# A nanobody against RNA polymerase subunit sigma-70

The target is RNA polymerase subunit sigma-70 from Sellimonas intestinalis, possibly a single domain of it.

Target sequence: MDKKILEDYIDACEFIKETEAEIKKLEMKKRFVQDKVRGSNPDWPYEERSFSLGGSVETAADAFTLAREKRILEEQRKVASDLKLGVEEWMKEIPFRMQRIIRYKFFNRLSWEEVAMLMGQKCTAGSVRMEYQRFMEEN

Starting nanobody, numbered sequentially along the chain: QVQLVETGGGLVQPGGSLRLSCTASGFTIILNSMTWYRQAPGKQRELVAVIPPGDGNTNYTDSVRGRFTISRDNTKNMVYLQMNSLKPEDTAVYYCNVPVYDSWGQGTQVTVSS

This is the structural model for those sequences.
């Protein structure tokens, strides 16, 4: 597991949430554009059976633009989701103590002093950091 | 925008109590560790207390252990520091912090004086 991937995990989780909200907004806009085109184009229902480019309607350029924007966001969300799932699957295979250390340090972004405080009275910032570093070197 | 606002500071006599509040906005505290720090005049900012998400154990710096209690209310998006048996050495500006966003409040002054 790469340290950079662990550092990116929480931002990937937030990006997924933000991207889902934006995709939902684009879906609502797409419905509005489609309804507007139906009102001005008597052949509009014919296009509902096929998404592709919407065919022959000039006002379908707005629907194409929104569909392209949605597809780009869906691709970006998938990248973040794959990172998130990869981290979560790797975390399940490591010792519980190391899972706690990694969650505190990288998912909550605590300092090593703060992590040591949560791990117990016999831990120092240096000892917890070294434990993490040795684990990551062996994996 | 991520914001933290501390309230509840003031002037108190030795042996007294204060409850500090930290109101968070722009994010939810439910999955985040939250901390209190303090800075006395002429000293470096020091960690006072930490509260992990969920039912994880809170912890404290030795000088306040048994006297201070950190707590949270996830429904109000607030963090608290109950300070009991206050001593003059507890005099400082107290800061709430959310480490994941590296965000700090403006602080609240606590003065313990006879």
């Amino acid at each position: 597991m790469d340290k950079k991937i662990l550092e990116d995990y929480i931002d990937a989780c937030e990006f997924i949430k933000e991207t889902e909200a934006e995709i939902k907004k684009l879906e609502m806009k797409k419905r509005f554009v489609q309804d507007k085109v139906r009102g001005s184009n008597p052949d509009w229902p014919y296009e509902e059976r096929s998404f592709s480019l919407g065919g022959s309607v000039e006002t379908a350029a707005d629907a194409f633009t929104l569909a392209r924007e949605k597809r780009i966001l869906e691709e970006q969300r998938k990248v973040a989701s794959d990172l998130k799932l990869g981290v979560e699957e790797w975390m399940k295979e490591i010792p519980f103590r190391m899972q706690r250390i990694i969650r505190y340090k990288f998912f909550n972004r605590l300092s090593w002093e703060e992590v040591a405080m949560l791990m117990g009275q016999k831990c120092t910032a240096g000892s917890v950091r070294m434990e993490y570093q040795r684990f990551m070197e062996e994996n | 925008q991520v914001q933290l606002v501390e309230t509840g500071g003031g002037l108190v006599q030795p042996g007294g109590s204060l409850r500090l509040s930290c109101t968070a906005s722009g994010f939810t505290i439910i999955l985040n560790s939250m901390t209190w720090y303090r800075q006395a005049p002429g000293k470096q900012r020091e960690l006072v207390a930490v509260i992990p998400p969920g039912d994880g154990n809170t912890n404290y710096t030795d000088s306040v252990r048994g006297r201070f209690t950190i707590s949270r209310d996830n429904t109000k998006n607030m963090v608290y520091l109950q300070m009991n048996s206050l001593k003059p050495e507890d005099t400082a500006v107290y800061y709430c912090n959310v480490p994941v966003y590296d965000s700090w409040g403006q602080g609240t002054q606590v003065t313990v004086s006879s």

All structures and binding effects here are computed, not measured.

## CDR2 and the loops beside it

The first trial changes the binder's threonine 58 to serine, a large predicted gain for binding. This CDR2 substitution removes only a methyl group, and neither residue makes steady contact with the target, so the contacts do not explain the gain. The Ser58 variant becomes the best design so far.

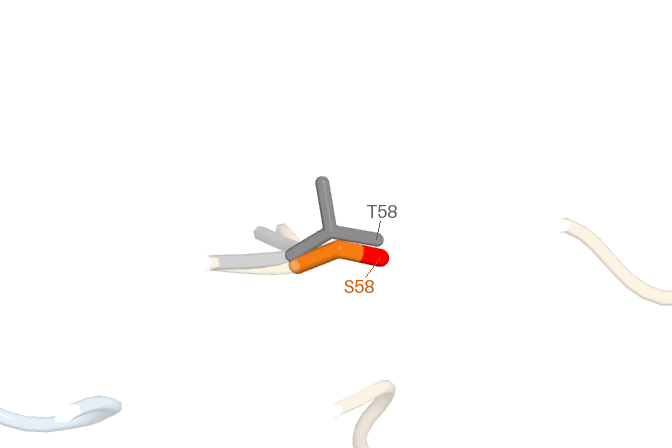
Threonine 58 to serine, with the old binder laid onto the new pose: the old side chain is gray, the new one orange, and target residues, blue in these close-ups, are too distant to be drawn. Dashes in these pictures mark polar contacts in a single prediction; the text follows the consensus of the predictions, so the two can differ.

Trial 2 changes serine 33 to valine, valine 50 to serine and proline 52 to aspartate. According to the prediction, these make the binder far worse at holding the target. Ser33 in CDR1 originally rests on the target's Leu110, Val50 on its Glu114, Met117 and Leu118, and Pro52 on its Leu118. The variant has no reliable pose. Polar groups may suit this largely hydrophobic patch poorly, though no substitution can be singled out.

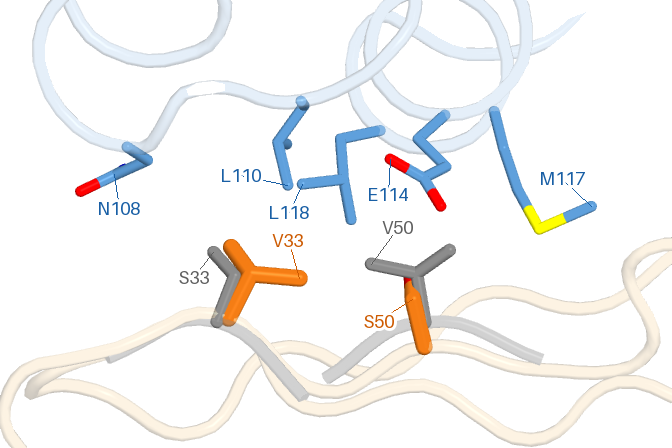
Valine 50 to serine and serine 33 to valine, laid onto the earlier pose, with target Asn108, Leu110, Glu114, Met117 and Leu118.

Carrying proline 53 to glutamate, asparagine 57 to isoleucine and proline 99 to arginine, the binder in trial 3 is expected to attach much less firmly. Pro53 and Asn57 only graze the target's Asn108 and Leu118, respectively, whereas Pro99 in CDR3 sits against its Leu110. No dependable placement emerges afterward, perhaps because replacing both prolines loosens the loops.

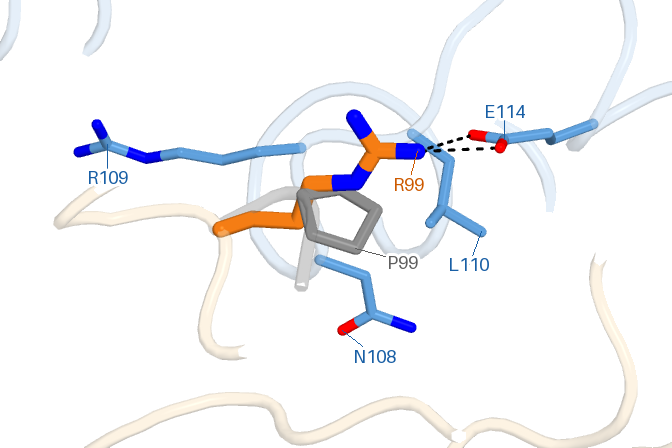
Proline 99 to arginine, with target Asn108, Arg109, Leu110 and Glu114.

In trial 4, valine 50 to isoleucine, proline 53 to aspartate and asparagine 59 to isoleucine together greatly hinder predicted binding, leaving the pose uncertain. The binder's Asn59 normally lies against the target's Met117 and hydrogen-bonds to its backbone. An isoleucine side chain cannot make that bond, though crowding at position 50 or the new charge at 53 could also contribute.

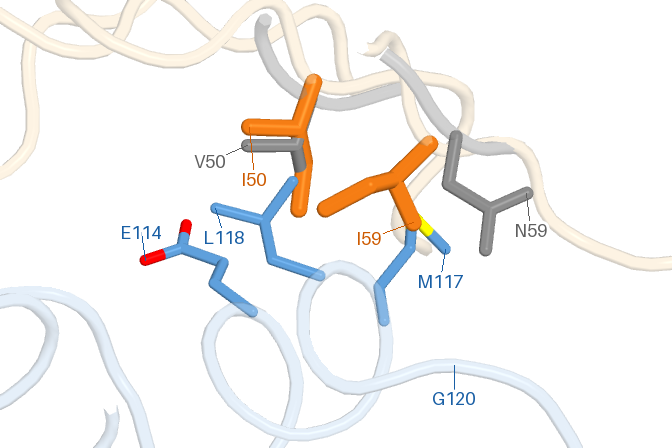
Valine 50 to isoleucine and asparagine 59 to isoleucine, laid onto the earlier pose, with target Glu114, Met117, Leu118 and Gly120.

## Around the target's Leu110

Trial 5, serine 33 to glycine, is a large predicted loss for binding. Glycine removes the side chain that touches the target's Leu110 and makes the backbone more flexible. Either effect could explain why the binder no longer finds a convincing position.

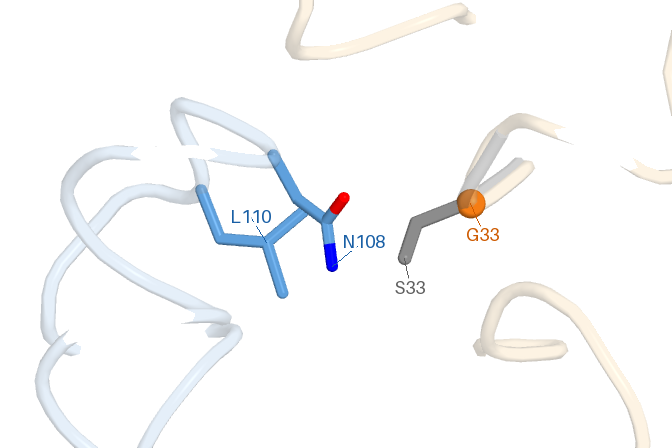
Serine 33 to glycine, laid onto the earlier pose, with target Asn108 and Leu110.

In the model, proline 99 to methionine makes the binder much worse at holding the target in trial 6. The compact ring against the target's Leu110 becomes a long, flexible chain, and the pose becomes unreliable. Hydrophobic character alone appears insufficient here.

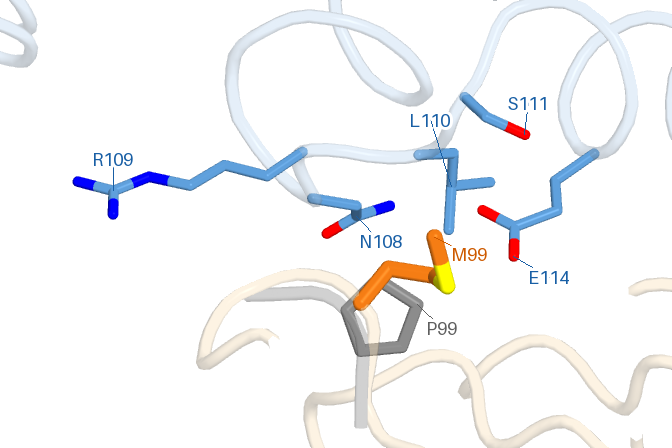
Proline 99 to methionine, laid onto the earlier pose, with target Asn108, Arg109, Leu110, Ser111 and Glu114.

With proline 99 to serine, in trial 7, the binder is predicted to attach far less firmly. Yet Ser99 still touches the target's Leu110, and both it and the binder's Thr35 gain hydrogen bonds to the target's Glu114. These contacts do not account for the loss. Proline may matter because it restrains the CDR3 backbone, which neither serine nor methionine can do in the same way.

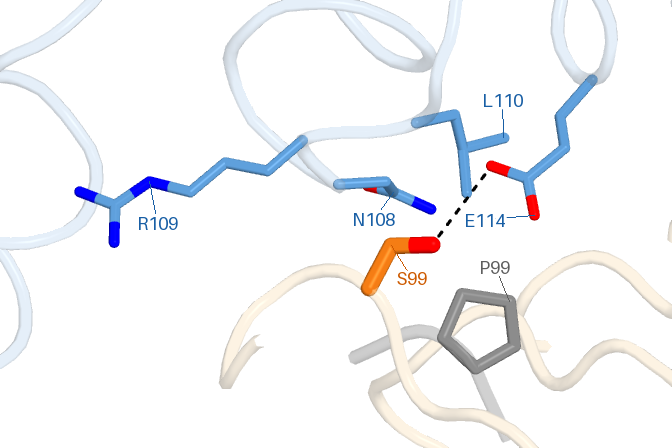
Proline 99 to serine, with target Asn108, Arg109, Leu110 and Glu114.

## The target's Asn108, Arg109 and Met117

Trial 8 combines serine 33 to asparagine, asparagine 59 to serine and valine 100 to glycine, which strongly hinder computed binding. The original residues meet the target at Leu110, at Met117, and at Asn108 and Arg109, respectively. With all these sites disturbed, no trustworthy pose remains, and the cause cannot be narrowed down.

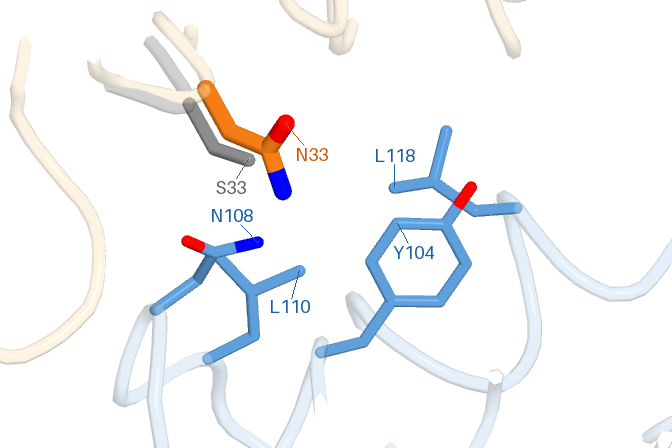
Serine 33 to asparagine, laid onto the earlier pose, with target Tyr104, Asn108, Leu110 and Leu118.

Valine 100 to tyrosine, in trial 9, is a predicted gain for binding. Like valine, Tyr100 in CDR3 lies against the target's Asn108 and Arg109, and its backbone now hydrogen-bonds to Arg109. Elsewhere, the binder's Arg65 comes to rest on the target's Gln121. The aromatic ring plausibly offers a broader packing surface. Tyr100 joins Ser58 in the best design so far.

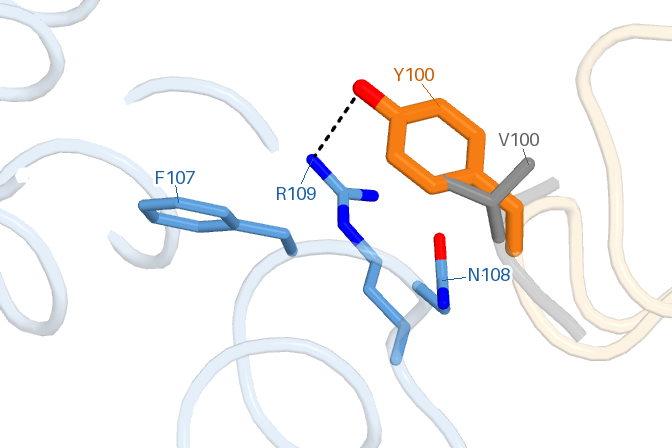
Valine 100 to tyrosine, with target Phe107, Asn108 and Arg109.

Trial 10 changes serine 33 to aspartate, asparagine 59 to histidine and asparagine 97 to glycine. By prediction, the binder becomes far worse at holding the target, with no settled pose. Asn97 only brushes the target's Glu114, so likelier causes are a charge beside its Leu110 or a disrupted bond to its Met117, although the effects are not separated.

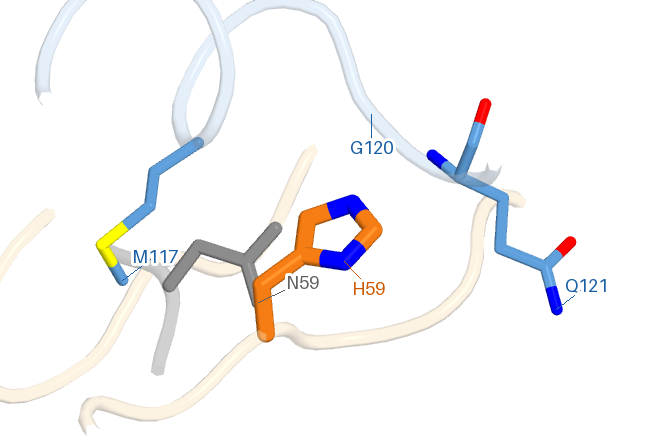
Asparagine 59 to histidine, with target Met117, Gly120 and Gln121.

Carrying serine 33 to asparagine, proline 53 to leucine and tyrosine 100 to serine, the binder in trial 11 is modelled as attaching much less firmly. Beforehand, Ser33 contacts the target's Leu110, Pro53 its Asn108, and Tyr100 its Asn108 and Arg109. The variant cannot be placed with confidence, possibly because the substitutions all reshape the same region of the interface.

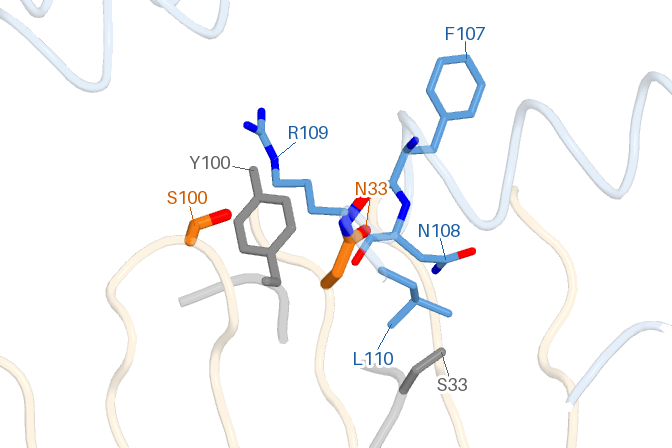
Tyrosine 100 to serine and serine 33 to asparagine, with target Phe107, Asn108, Arg109 and Leu110.

In trial 12, asparagine 59 to tyrosine severely hinders predicted binding and leaves no credible pose. This substitution tests the position alone. Asparagine's short amide probably has the right reach for the backbone of the target's Met117, a geometry that tyrosine, like the isoleucine, serine and histidine tried earlier, is unlikely to reproduce.

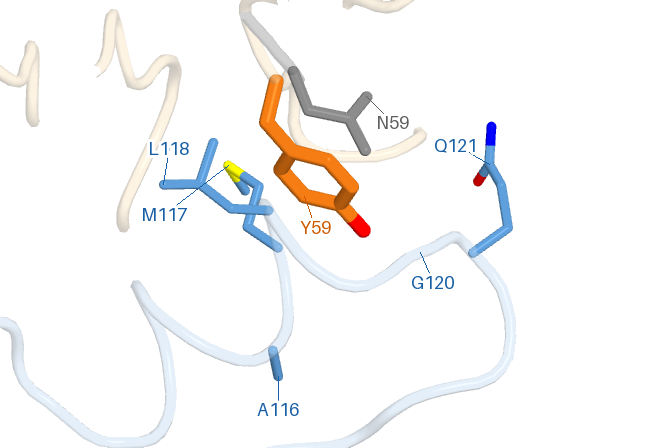
Asparagine 59 to tyrosine, laid onto the earlier pose, with target Ala116, Met117, Leu118, Gly120 and Gln121.

## The center and rim of the interface

Trial 13, proline 99 to leucine, is a large computed loss for binding. The binder shifts: Leu99 leaves the target's Leu110 for its Tyr104, Asn108 and Leu118, with a backbone hydrogen bond to Asn108. The binder's Ser58 and Asn59 reach the target's Gln121, and its Thr61 reaches Met117. Meanwhile, Ser33 loses the target's Leu110, and Thr35 and Tyr37 lose its Glu114. The new contacts apparently cannot replace the arrangement that proline supports.

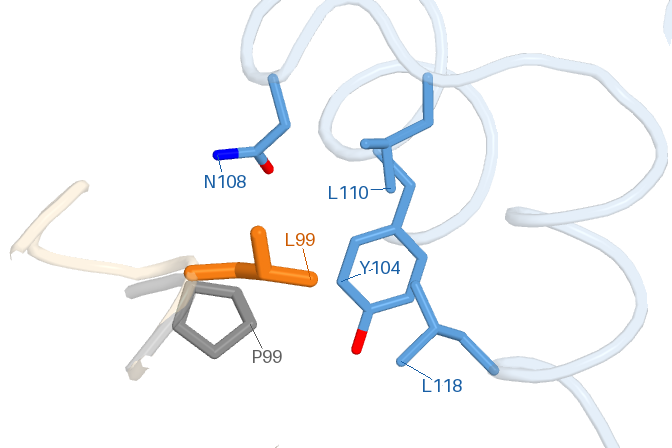
Proline 99 to leucine, with the old binder laid onto the new pose, showing target Tyr104, Asn108, Leu110 and Leu118.

According to the prediction for trial 14, asparagine 57 to lysine leaves the binder about as good at holding the target. Both residues merely skim the target's Leu118, so there is probably room for the charge. The binder's Arg65 loses its contact with the target's Gln121 at no evident cost. Lysine is not carried forward.

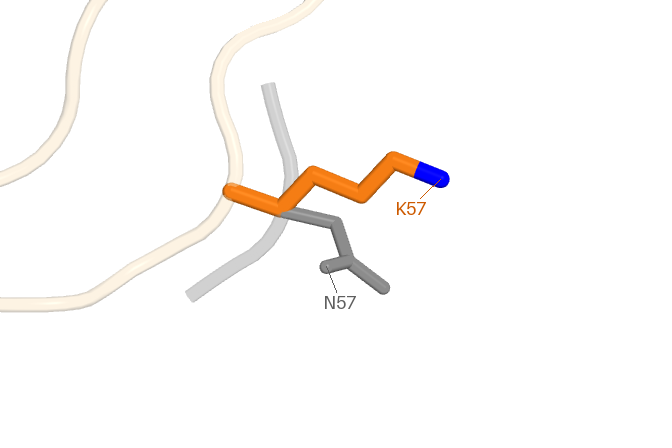
Asparagine 57 to lysine, with no target residue near enough to draw.

With leucine 31 to aspartate, serine 33 to alanine and asparagine 57 to proline, the binder in trial 15 is expected to attach more firmly. Asp31 lightly touches the target's Asn108, where leucine had no steady contact. Ala33 keeps the packing on its Leu110, and Pro57 still only grazes its Leu118. A methyl group may suit leucine, and proline may stiffen CDR2, but the credit cannot be divided. All three substitutions enter the best design so far.

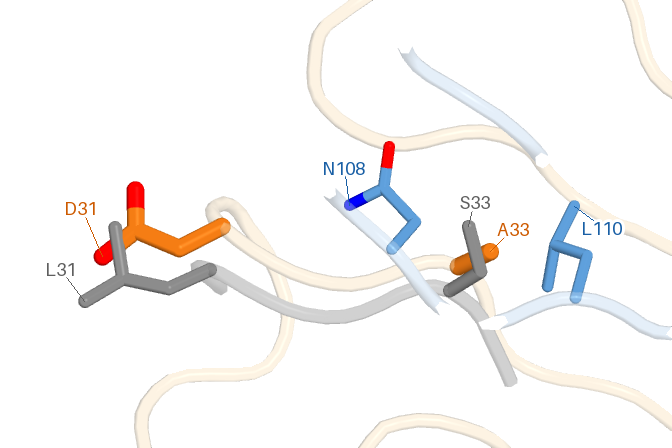
Serine 33 to alanine and leucine 31 to aspartate, with target Asn108 and Leu110.

In trial 16, threonine 35 to serine is roughly binding-neutral in the model. This CDR1 position trades packing on the target's Glu114 for a hydrogen bond to it, apparently an even exchange. Thr35 stays.

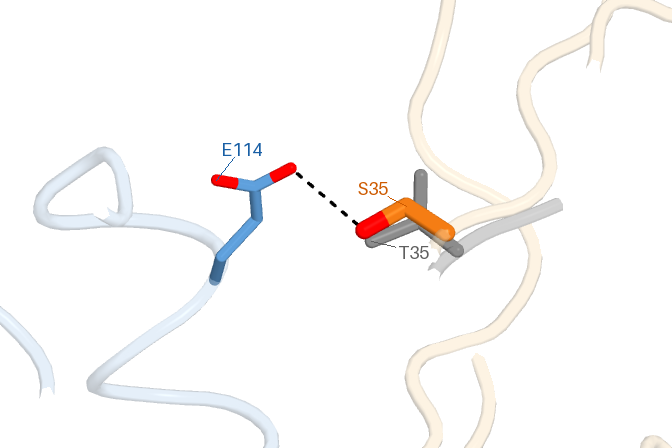
Threonine 35 to serine, with target Glu114.

Tyrosine 100 to arginine, in trial 17, makes little predicted difference to binding. Tyr100 by now rests on the target's Phe107, Asn108 and Arg109. Arg100 replaces that packing with hydrogen bonds to Asn108 and the Phe107 backbone, while keeping tyrosine's backbone-to-backbone bond with Asn108. The backbone of the binder's Ala33 also bonds to Asn108. These polar contacts seem to compensate for the ring, and Tyr100 is retained.

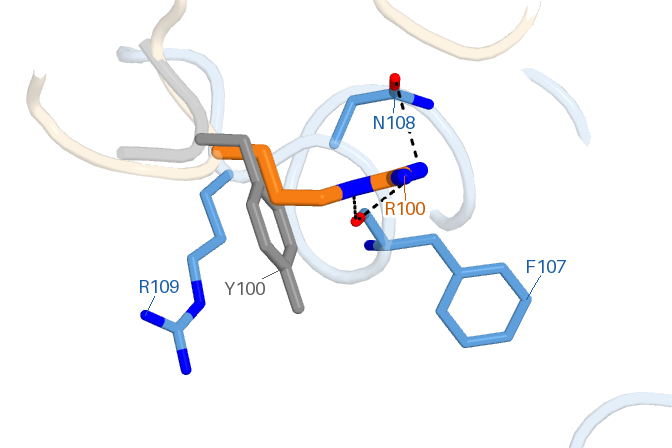
Tyrosine 100 to arginine, with target Phe107, Asn108 and Arg109.

## What the target wants from a binder

The best design overall comes from trial 15 and carries Asp31, Ala33, Pro57, Ser58 and Tyr100. Its interface is confidently modelled, and its predicted binding is far better than that of the starting nanobody.

Final sequence: QVQLVETGGGLVQPGGSLRLSCTASGFTIIDNAMTWYRQAPGKQRELVAVIPPGDGPSNYTDSVRGRFTISRDNTKNMVYLQMNSLKPEDTAVYYCNVPYYDSWGQGTQVTVSS

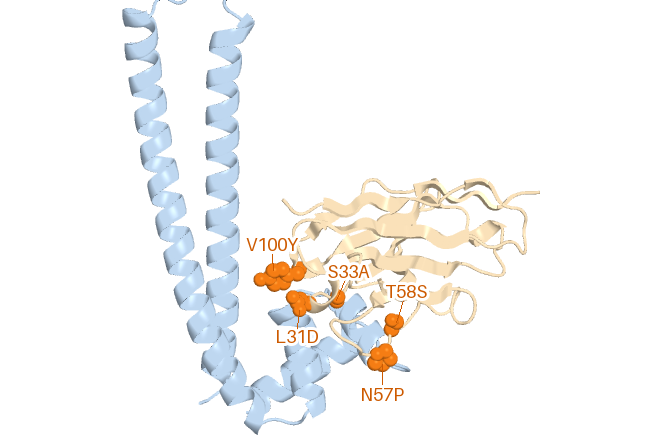
The final complex, with the target pale blue, the binder pale orange and side chains that differ from the start as orange spheres.

The predictions favor compact residues against the target's Leu110: proline at binder position 99, and alanine or serine at 33. Along the target helix bearing Glu113, Glu114, Met117 and Leu118, they favor hydrophobic packing from the binder's Leu47, Val50 and Pro52, although Leu47 is never varied and the others change only in combinations. The binder's Asn59 supplies a short amide for the Met117 backbone. The target's Glu114 takes a hydrogen bond from Tyr37, also never varied, and accepts either threonine or serine at 35.

Beside the target's Phe107 to Arg109, the predictions favor a large side chain at 100, whether tyrosine for packing or arginine for hydrogen bonding. Position 57 on the rim is permissive, and serine is preferred to threonine at 58 for reasons the contacts do not reveal.

The predictions argue against replacing Pro99 or Asn59 and against glycine at 33. Residues larger than serine at 33 are also suspect, though seen only in combinations. New hydrogen bonds alone are no reason to accept a substitution, especially when it displaces the binder from the target's Leu110 and Glu114.